Scientist: The site on our target, the CRISPR-associated protein Cas2 from Roseobacteraceae, features a histidine on a helix, with acidic residues and a tyrosine nearby. The binder is a nanobody, numbered sequentially along its chain.

Target: MALFSITYDLVAEKDYDRLTDRLKELDTVKVQLSHWLLSADNSTIEVKDHLAGYIDEDDKLMVIEFSKKPAFTKAFQGTNNWLSRFF

Starting nanobody: QVQLQESGGGLVQPGGSLRLSCAASGDITIFRVMGWYRQSPGKQRELVATINNKGSTIHVYSVKGRFTISRENAKNAWYLQMNSLKPEDTGVYYCHAHRRRGPDSWGQGTQVTVSS

Backbone model:
Amino acid sequence: MALFSITYDLVAEKDYDRLTDRLKELDTVKVQLSHWLLSADNSTIEVKDHLAGYIDEDDKLMVIEFSKKPAFTKAFQGTNNWLSRFF
Amino acid sequence: QVQLQESGGGLVQPGGSLRLSCAASGDITIFRVMGWYRQSPGKQRELVATINNKGSTIHVYSVKGRFTISRENAKNAWYLQMNSLKPEDTGVYYCHAHRRRGPDSWGQGTQVTVSS
């Protein structure tokens, strides 16, 4: 089981529901407007390739695996609860 | 709109093989991602494997080297070949498809049980 930071930069005129609906179905938490954390039993490349199927070719997506508790000034409600399951 | 139906599940001994099929009621070239998920008792549904509209495949780490996803556009179907099955592979397997517009498509599930 690994933890991932997922960030994206979607073209403003596009319907974002495709990617965000998929992320809601996985073990995730939304921590900032375009930033989610994910727990999955996958490699970083596998996570990126899976999520890339839900965005267009002019959209940007980055996936970073992390193993230490992230530090932040503020995040959406639920972030600390989600992180407490792993740290 | 497009309906998905799984087949090929069943009971098998550890080390055995099964081939799952997902039959779609329509043209699968509309899908950007086709895949397989599984749900074990007491766990959340998890990704197993995907194939995208460019033919690129992804298998989760726990099944890599043992399972292979493939597709046949002419038959409106995709498949999961499962080899070297382990008890931890037991669960309900769902086929899934994502298209650019509209809701995702899910099958009803097929049971795979790996036990001696």

Colleague: Every structure and binding outcome here is computed, not measured. The starting design, our first baseline, has no reliably predicted binding position.

Scientist: Which way does binding move with V33N, in the binder's CDR1?

Colleague: Downward, in the prediction. Neither the valine nor the more polar asparagine gives a dependable complex, so contacts cannot explain it. V33 stays.

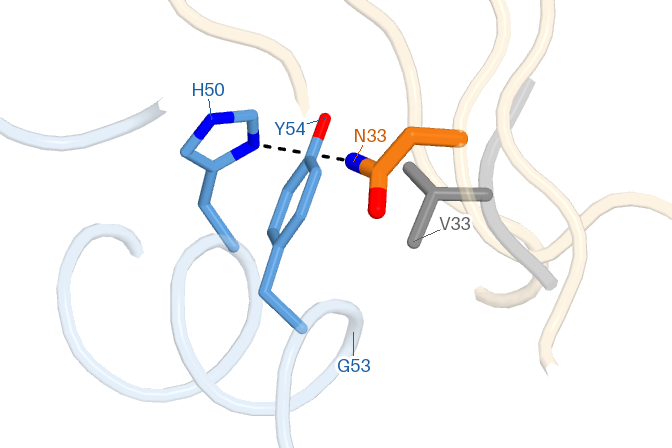
V33N near target H50, G53 and Y54, with the old side chain gray, the new one orange and target residues blue. Each close-up shows one of several predicted models, with close polar atoms joined by dashes; a bond that most other predictions lack is treated as absent in the text.

Scientist: Is H98F, in CDR3, likely to hurt the interaction?

Colleague: No, it should help. A credible complex now appears, with F98 against target R18, G53 and Y54. A nonpolar ring plausibly suits the tyrosine, the arginine's long side chain and the backbone exposed at glycine. This becomes the baseline.

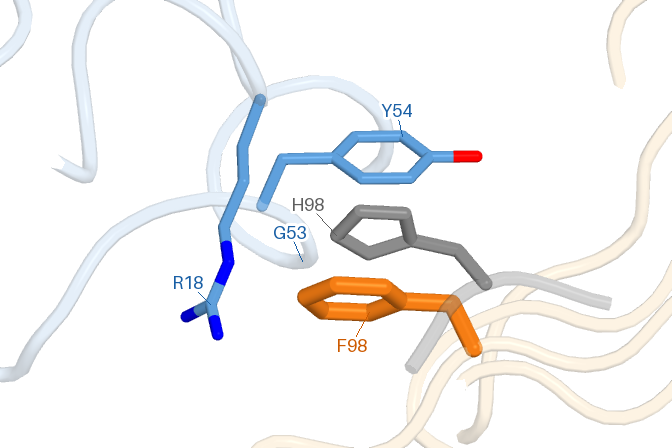
H98F with target R18, G53 and Y54.

Scientist: Does R32I, in CDR1, reduce binding?

Colleague: Yes, it is predicted to. Binder R32 lies against target G53 and hydrogen-bonds to the backbone of I55. Isoleucine's side chain cannot make that bond, which may be why the placement becomes uncertain. R32 stays.

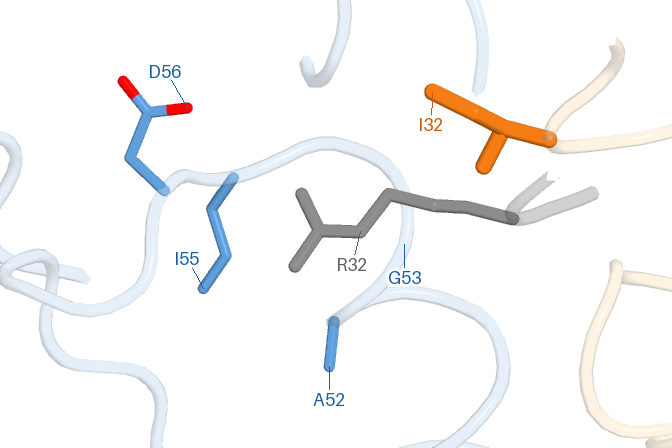
R32I with target A52, G53, I55 and D56.

Scientist: Does N52S, in CDR2, gain or lose affinity?

Colleague: It gains a great deal of predicted affinity. Asparagine hydrogen-bonds to the backbone of target D49, whereas serine simply rests against D49. But binder R32 adds a bond to target A52's backbone, binder K54 reaches D49, and binder S56 reaches E46. The smaller residue may let the loop settle closer. The baseline now carries H98F and N52S.

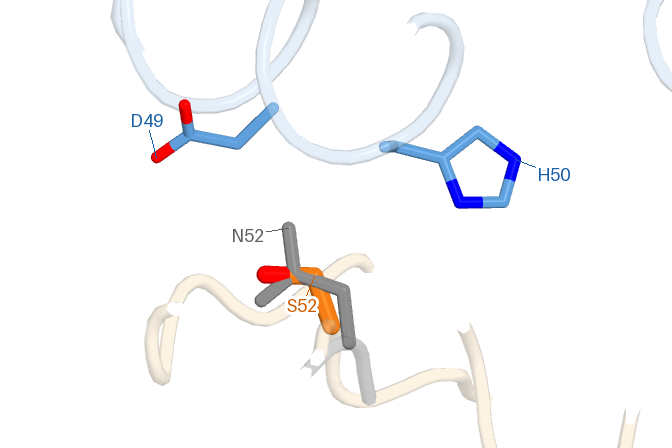
N52S with target D49 and H50.

Scientist: If we swap in I58R, also in CDR2, does the binder hold on differently?

Colleague: Yes, its modelled hold is far weaker. I58 packs against target H50, while arginine leaves no trustworthy placement. A long, charged side chain probably suits this spot poorly.

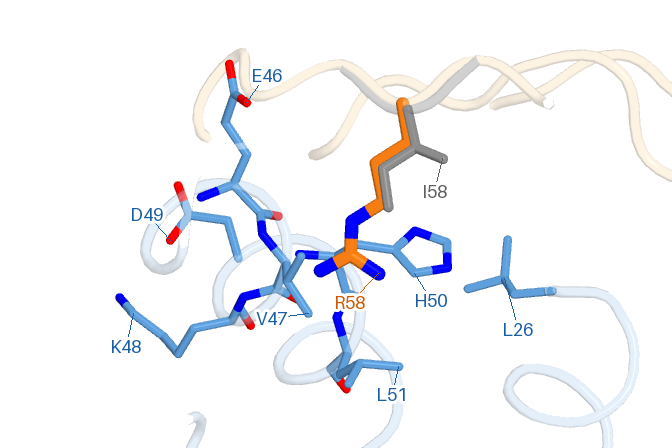
I58R overlaid on the earlier design's pose, with target L26, E46, V47, D49 and H50.

Scientist: What effect does I58T have on affinity?

Colleague: Predicted affinity decreases sharply, again without a reliable complex. Threonine is branched like isoleucine but smaller and polar, so it presumably offers target H50 too little nonpolar surface. The baseline keeps I58.

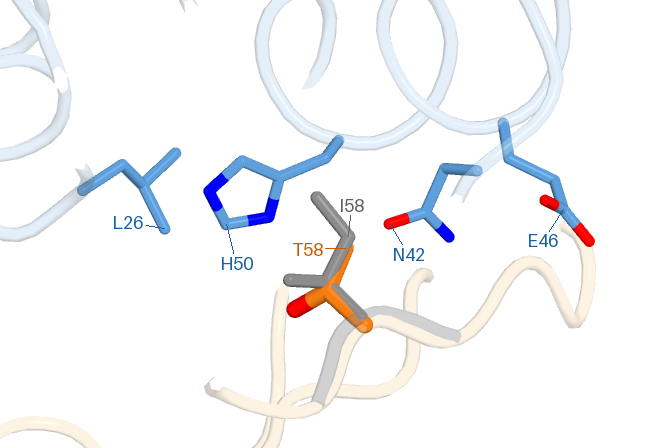
I58T overlaid on the earlier design's pose, with target L26, N42, E46 and H50.

Scientist: Which direction does binding take with V33E?

Colleague: Steeply downward, as computed. V33 packs against target G53 and Y54. Glutamate loses G53 but forms a salt bridge with target R22 and a hydrogen bond to Y54. Meanwhile binder R32 shifts its bond from target A52 to G53, and binder S52 and K54 leave D49. Since asparagine also fares worse, this position seems to prefer a nonpolar side chain.

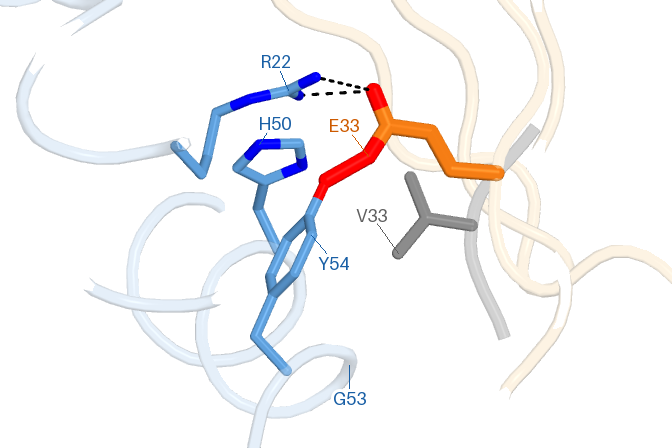
V33E with target R22, H50, G53 and Y54.

Scientist: Would S56A, in CDR2, hurt the interaction?

Colleague: Yes, it likely hurts badly. Binder S56 touches target E46 and D49 and hydrogen-bonds to D49. Alanine keeps only E46. Binder R101 gains a salt bridge with target D56, but that apparently cannot replace the hydroxyl.

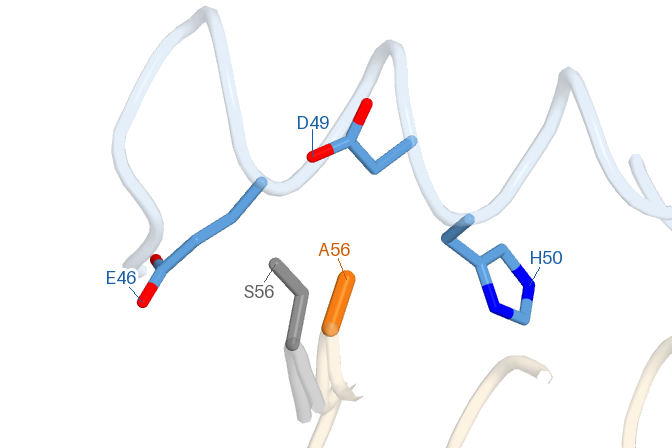
S56A with target E46, D49 and H50.

Scientist: Does S56I reduce binding?

Colleague: Yes, heavily, according to the prediction. Isoleucine also touches only target E46, while binder S52 and K54 lose D49 and binder Y61 loses its hydrogen bond to target S39. Nonpolar bulk seems a poor match for this acidic patch.

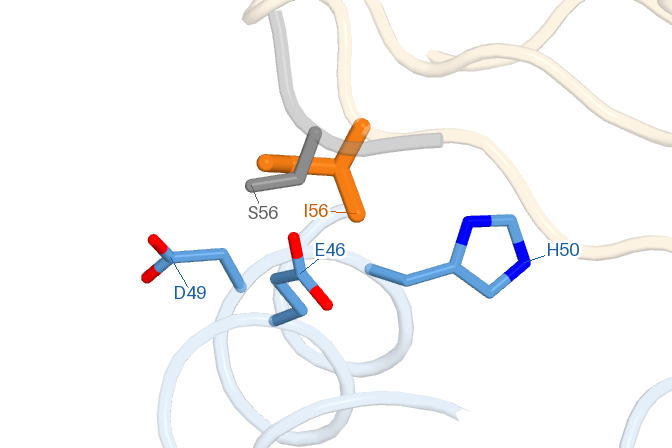
S56I with target E46, D49 and H50.

Scientist: Does F98M gain or lose affinity against the baseline?

Colleague: It is expected to lose a lot. Methionine still meets target R18 and Y54 but not G53, and binder S52 and S56 lose packing against D49. A flexible chain may support the interface less well than a flat, rigid ring.

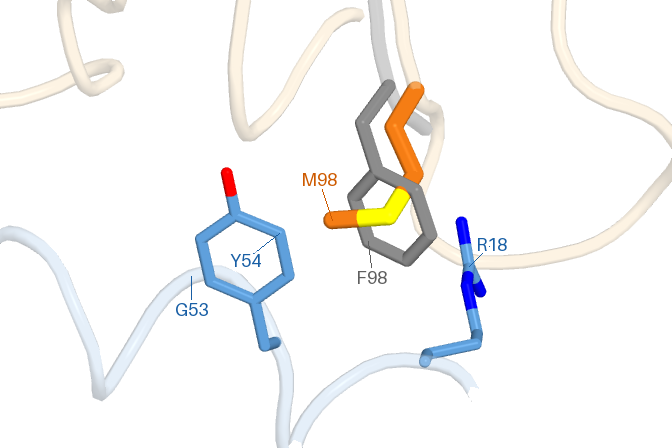
F98M with target R18, G53 and Y54.

Scientist: With S52L swapped in, does the hold change?

Colleague: Yes, it loosens greatly in the model. Leucine touches target H50 as well as D49, but the binder shifts, and its K54 and S56 lose their packing on that helix. With serine also beating asparagine, space here appears tight.

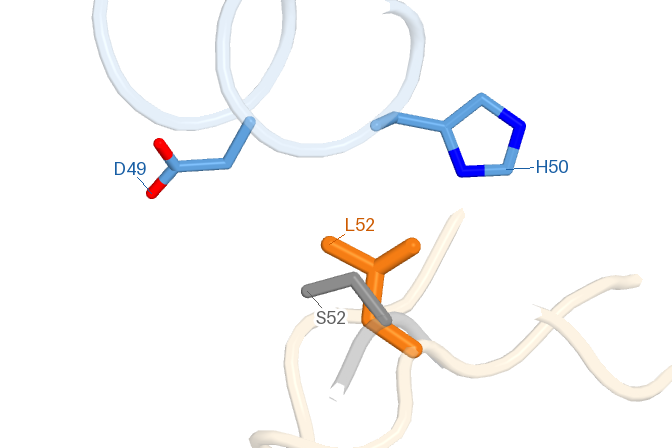
S52L with target D49 and H50.

Scientist: How does T50E, in the binder's CDR2, affect affinity?

Colleague: Computed affinity falls steeply. Binder T50 packs against and hydrogen-bonds to target H50. Glutamate does both, adding a salt bridge with target R22 and a bond to Y54. However, framework residues Y37 and L47 trade target E25 for R22. That rearrangement may cost more than the new bonds provide, so T50 stays.

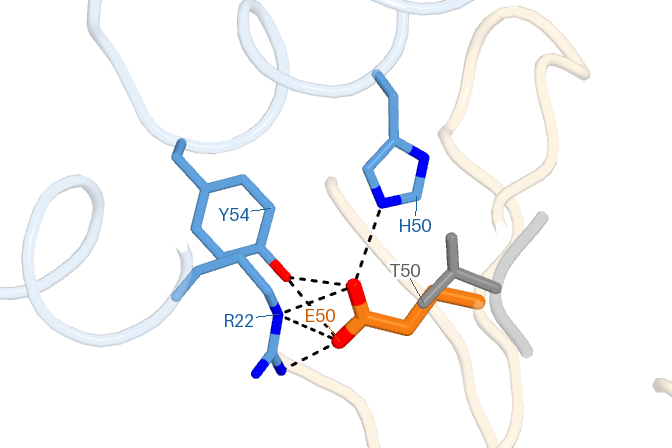
T50E with target R22, H50 and Y54.

Scientist: Does S56N move binding up or down?

Colleague: Far down, by prediction. Asparagine preserves the hydrogen bond to target D49 but loses E46, and binder S52, K54 and Y61 lose the same contacts as with isoleucine. Taken together, the substitutions suggest this position needs to be both small and able to hydrogen-bond.

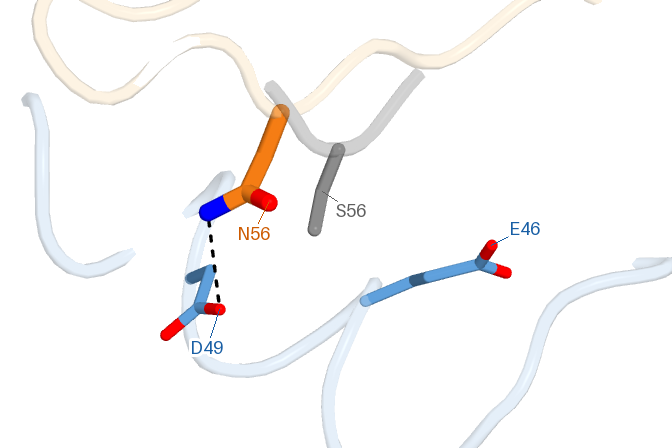
S56N with target E46 and D49.

Scientist: Is F98I likely to harm the interaction?

Colleague: Yes, it should harm it considerably. Like methionine, isoleucine keeps target R18 and Y54 but misses G53. Binder R101 pairs with target D56 yet also approaches the like-charged K14. Being hydrophobic seems insufficient without phenylalanine's shape, so F98 stays.

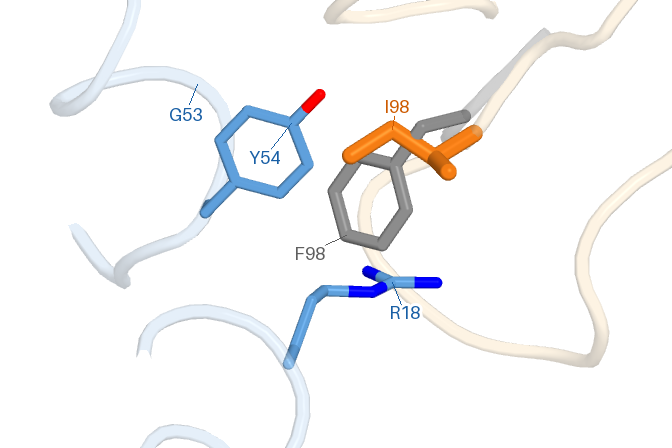
F98I with target R18, G53 and Y54.

Scientist: Does I58F reduce binding?

Colleague: No, predicted binding increases. Where isoleucine touches only target H50, phenylalanine also reaches L26, N42 and V47, probably filling a partly hydrophobic hollow. Binder H59 gains a backbone hydrogen bond to target N42, and binder K64 a salt bridge with E46. Binder L47 leaves E25, and S52 and K54 leave D49, so those contacts look dispensable. F58 joins the baseline.

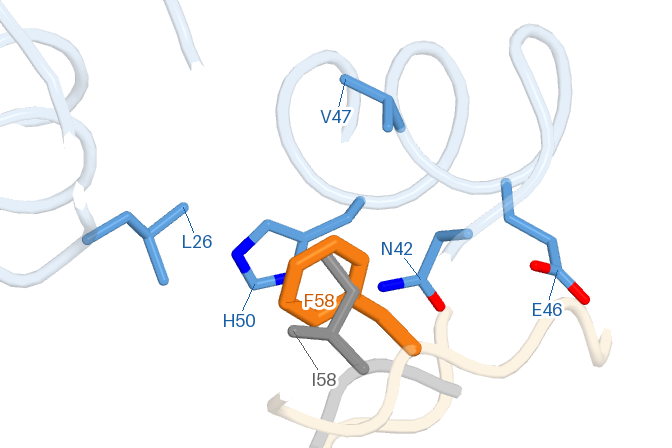
I58F with target L26, N42, E46, V47 and H50.

Scientist: Does F58Q gain or lose affinity?

Colleague: It loses much of its predicted affinity. The ring's packing against target L26, N42, V47 and H50 gives way to an uncertain placement. As with arginine and threonine, polarity seems unwelcome here, and F58 stays.

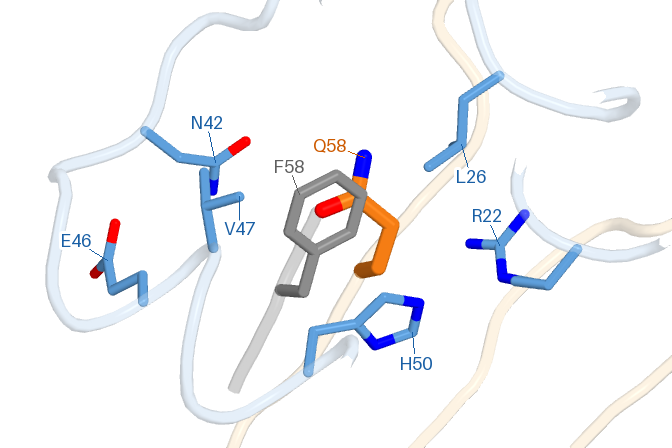
F58Q with target L26, N42, V47 and H50.

Scientist: Which design is best overall?

Colleague: The one carrying H98F, N52S and I58F. It has a confidently modelled interface and is predicted to bind far better than the start.

Final nanobody: QVQLQESGGGLVQPGGSLRLSCAASGDITIFRVMGWYRQSPGKQRELVATISNKGSTFHVYSVKGRFTISRENAKNAWYLQMNSLKPEDTGVYYCHAFRRRGPDSWGQGTQVTVSS

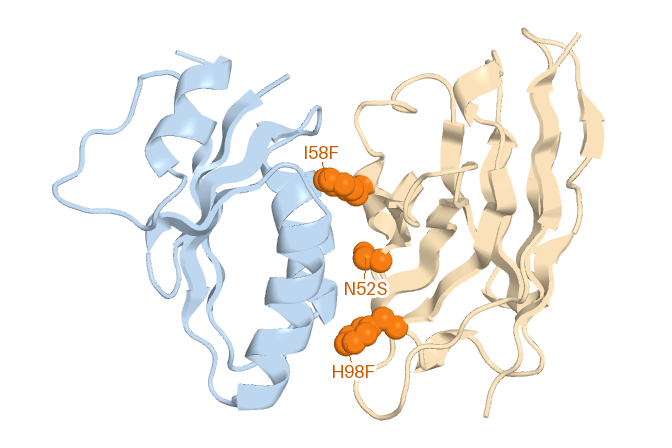
The final complex, with the target pale blue, the binder pale orange and side chains that differ from the start as orange spheres.

Scientist: So what does this target want from a binder?

Colleague: The predictions favor phenylalanine at binder position 58, among target L26, N42, V47 and H50, and at 98, against target R18 and Y54. They favor nonpolar V33 against target G53 and Y54, and R32 bonding to the backbone of target A52 and I55. In CDR2 they favor small hydroxyl residues: T50 bonding to target H50, S56 bonding to target D49, and S52, which probably just leaves room.

Binder Y37 on target E25, H59 on N42, Y61 on M1 and D41, K64 on D41 and E46, and R100 on R18 and D56 complete the modelled interface, though no substitution tests them.

The predictions argue against polar residues at binder positions 33 and 58, extra bulk at 52 and 56, and removing the arginine at 32, the hydroxyl at 56 or the ring at 98. They also discourage glutamate at 33 or 50, where a new salt bridge to target R22 comes with much weaker predicted binding.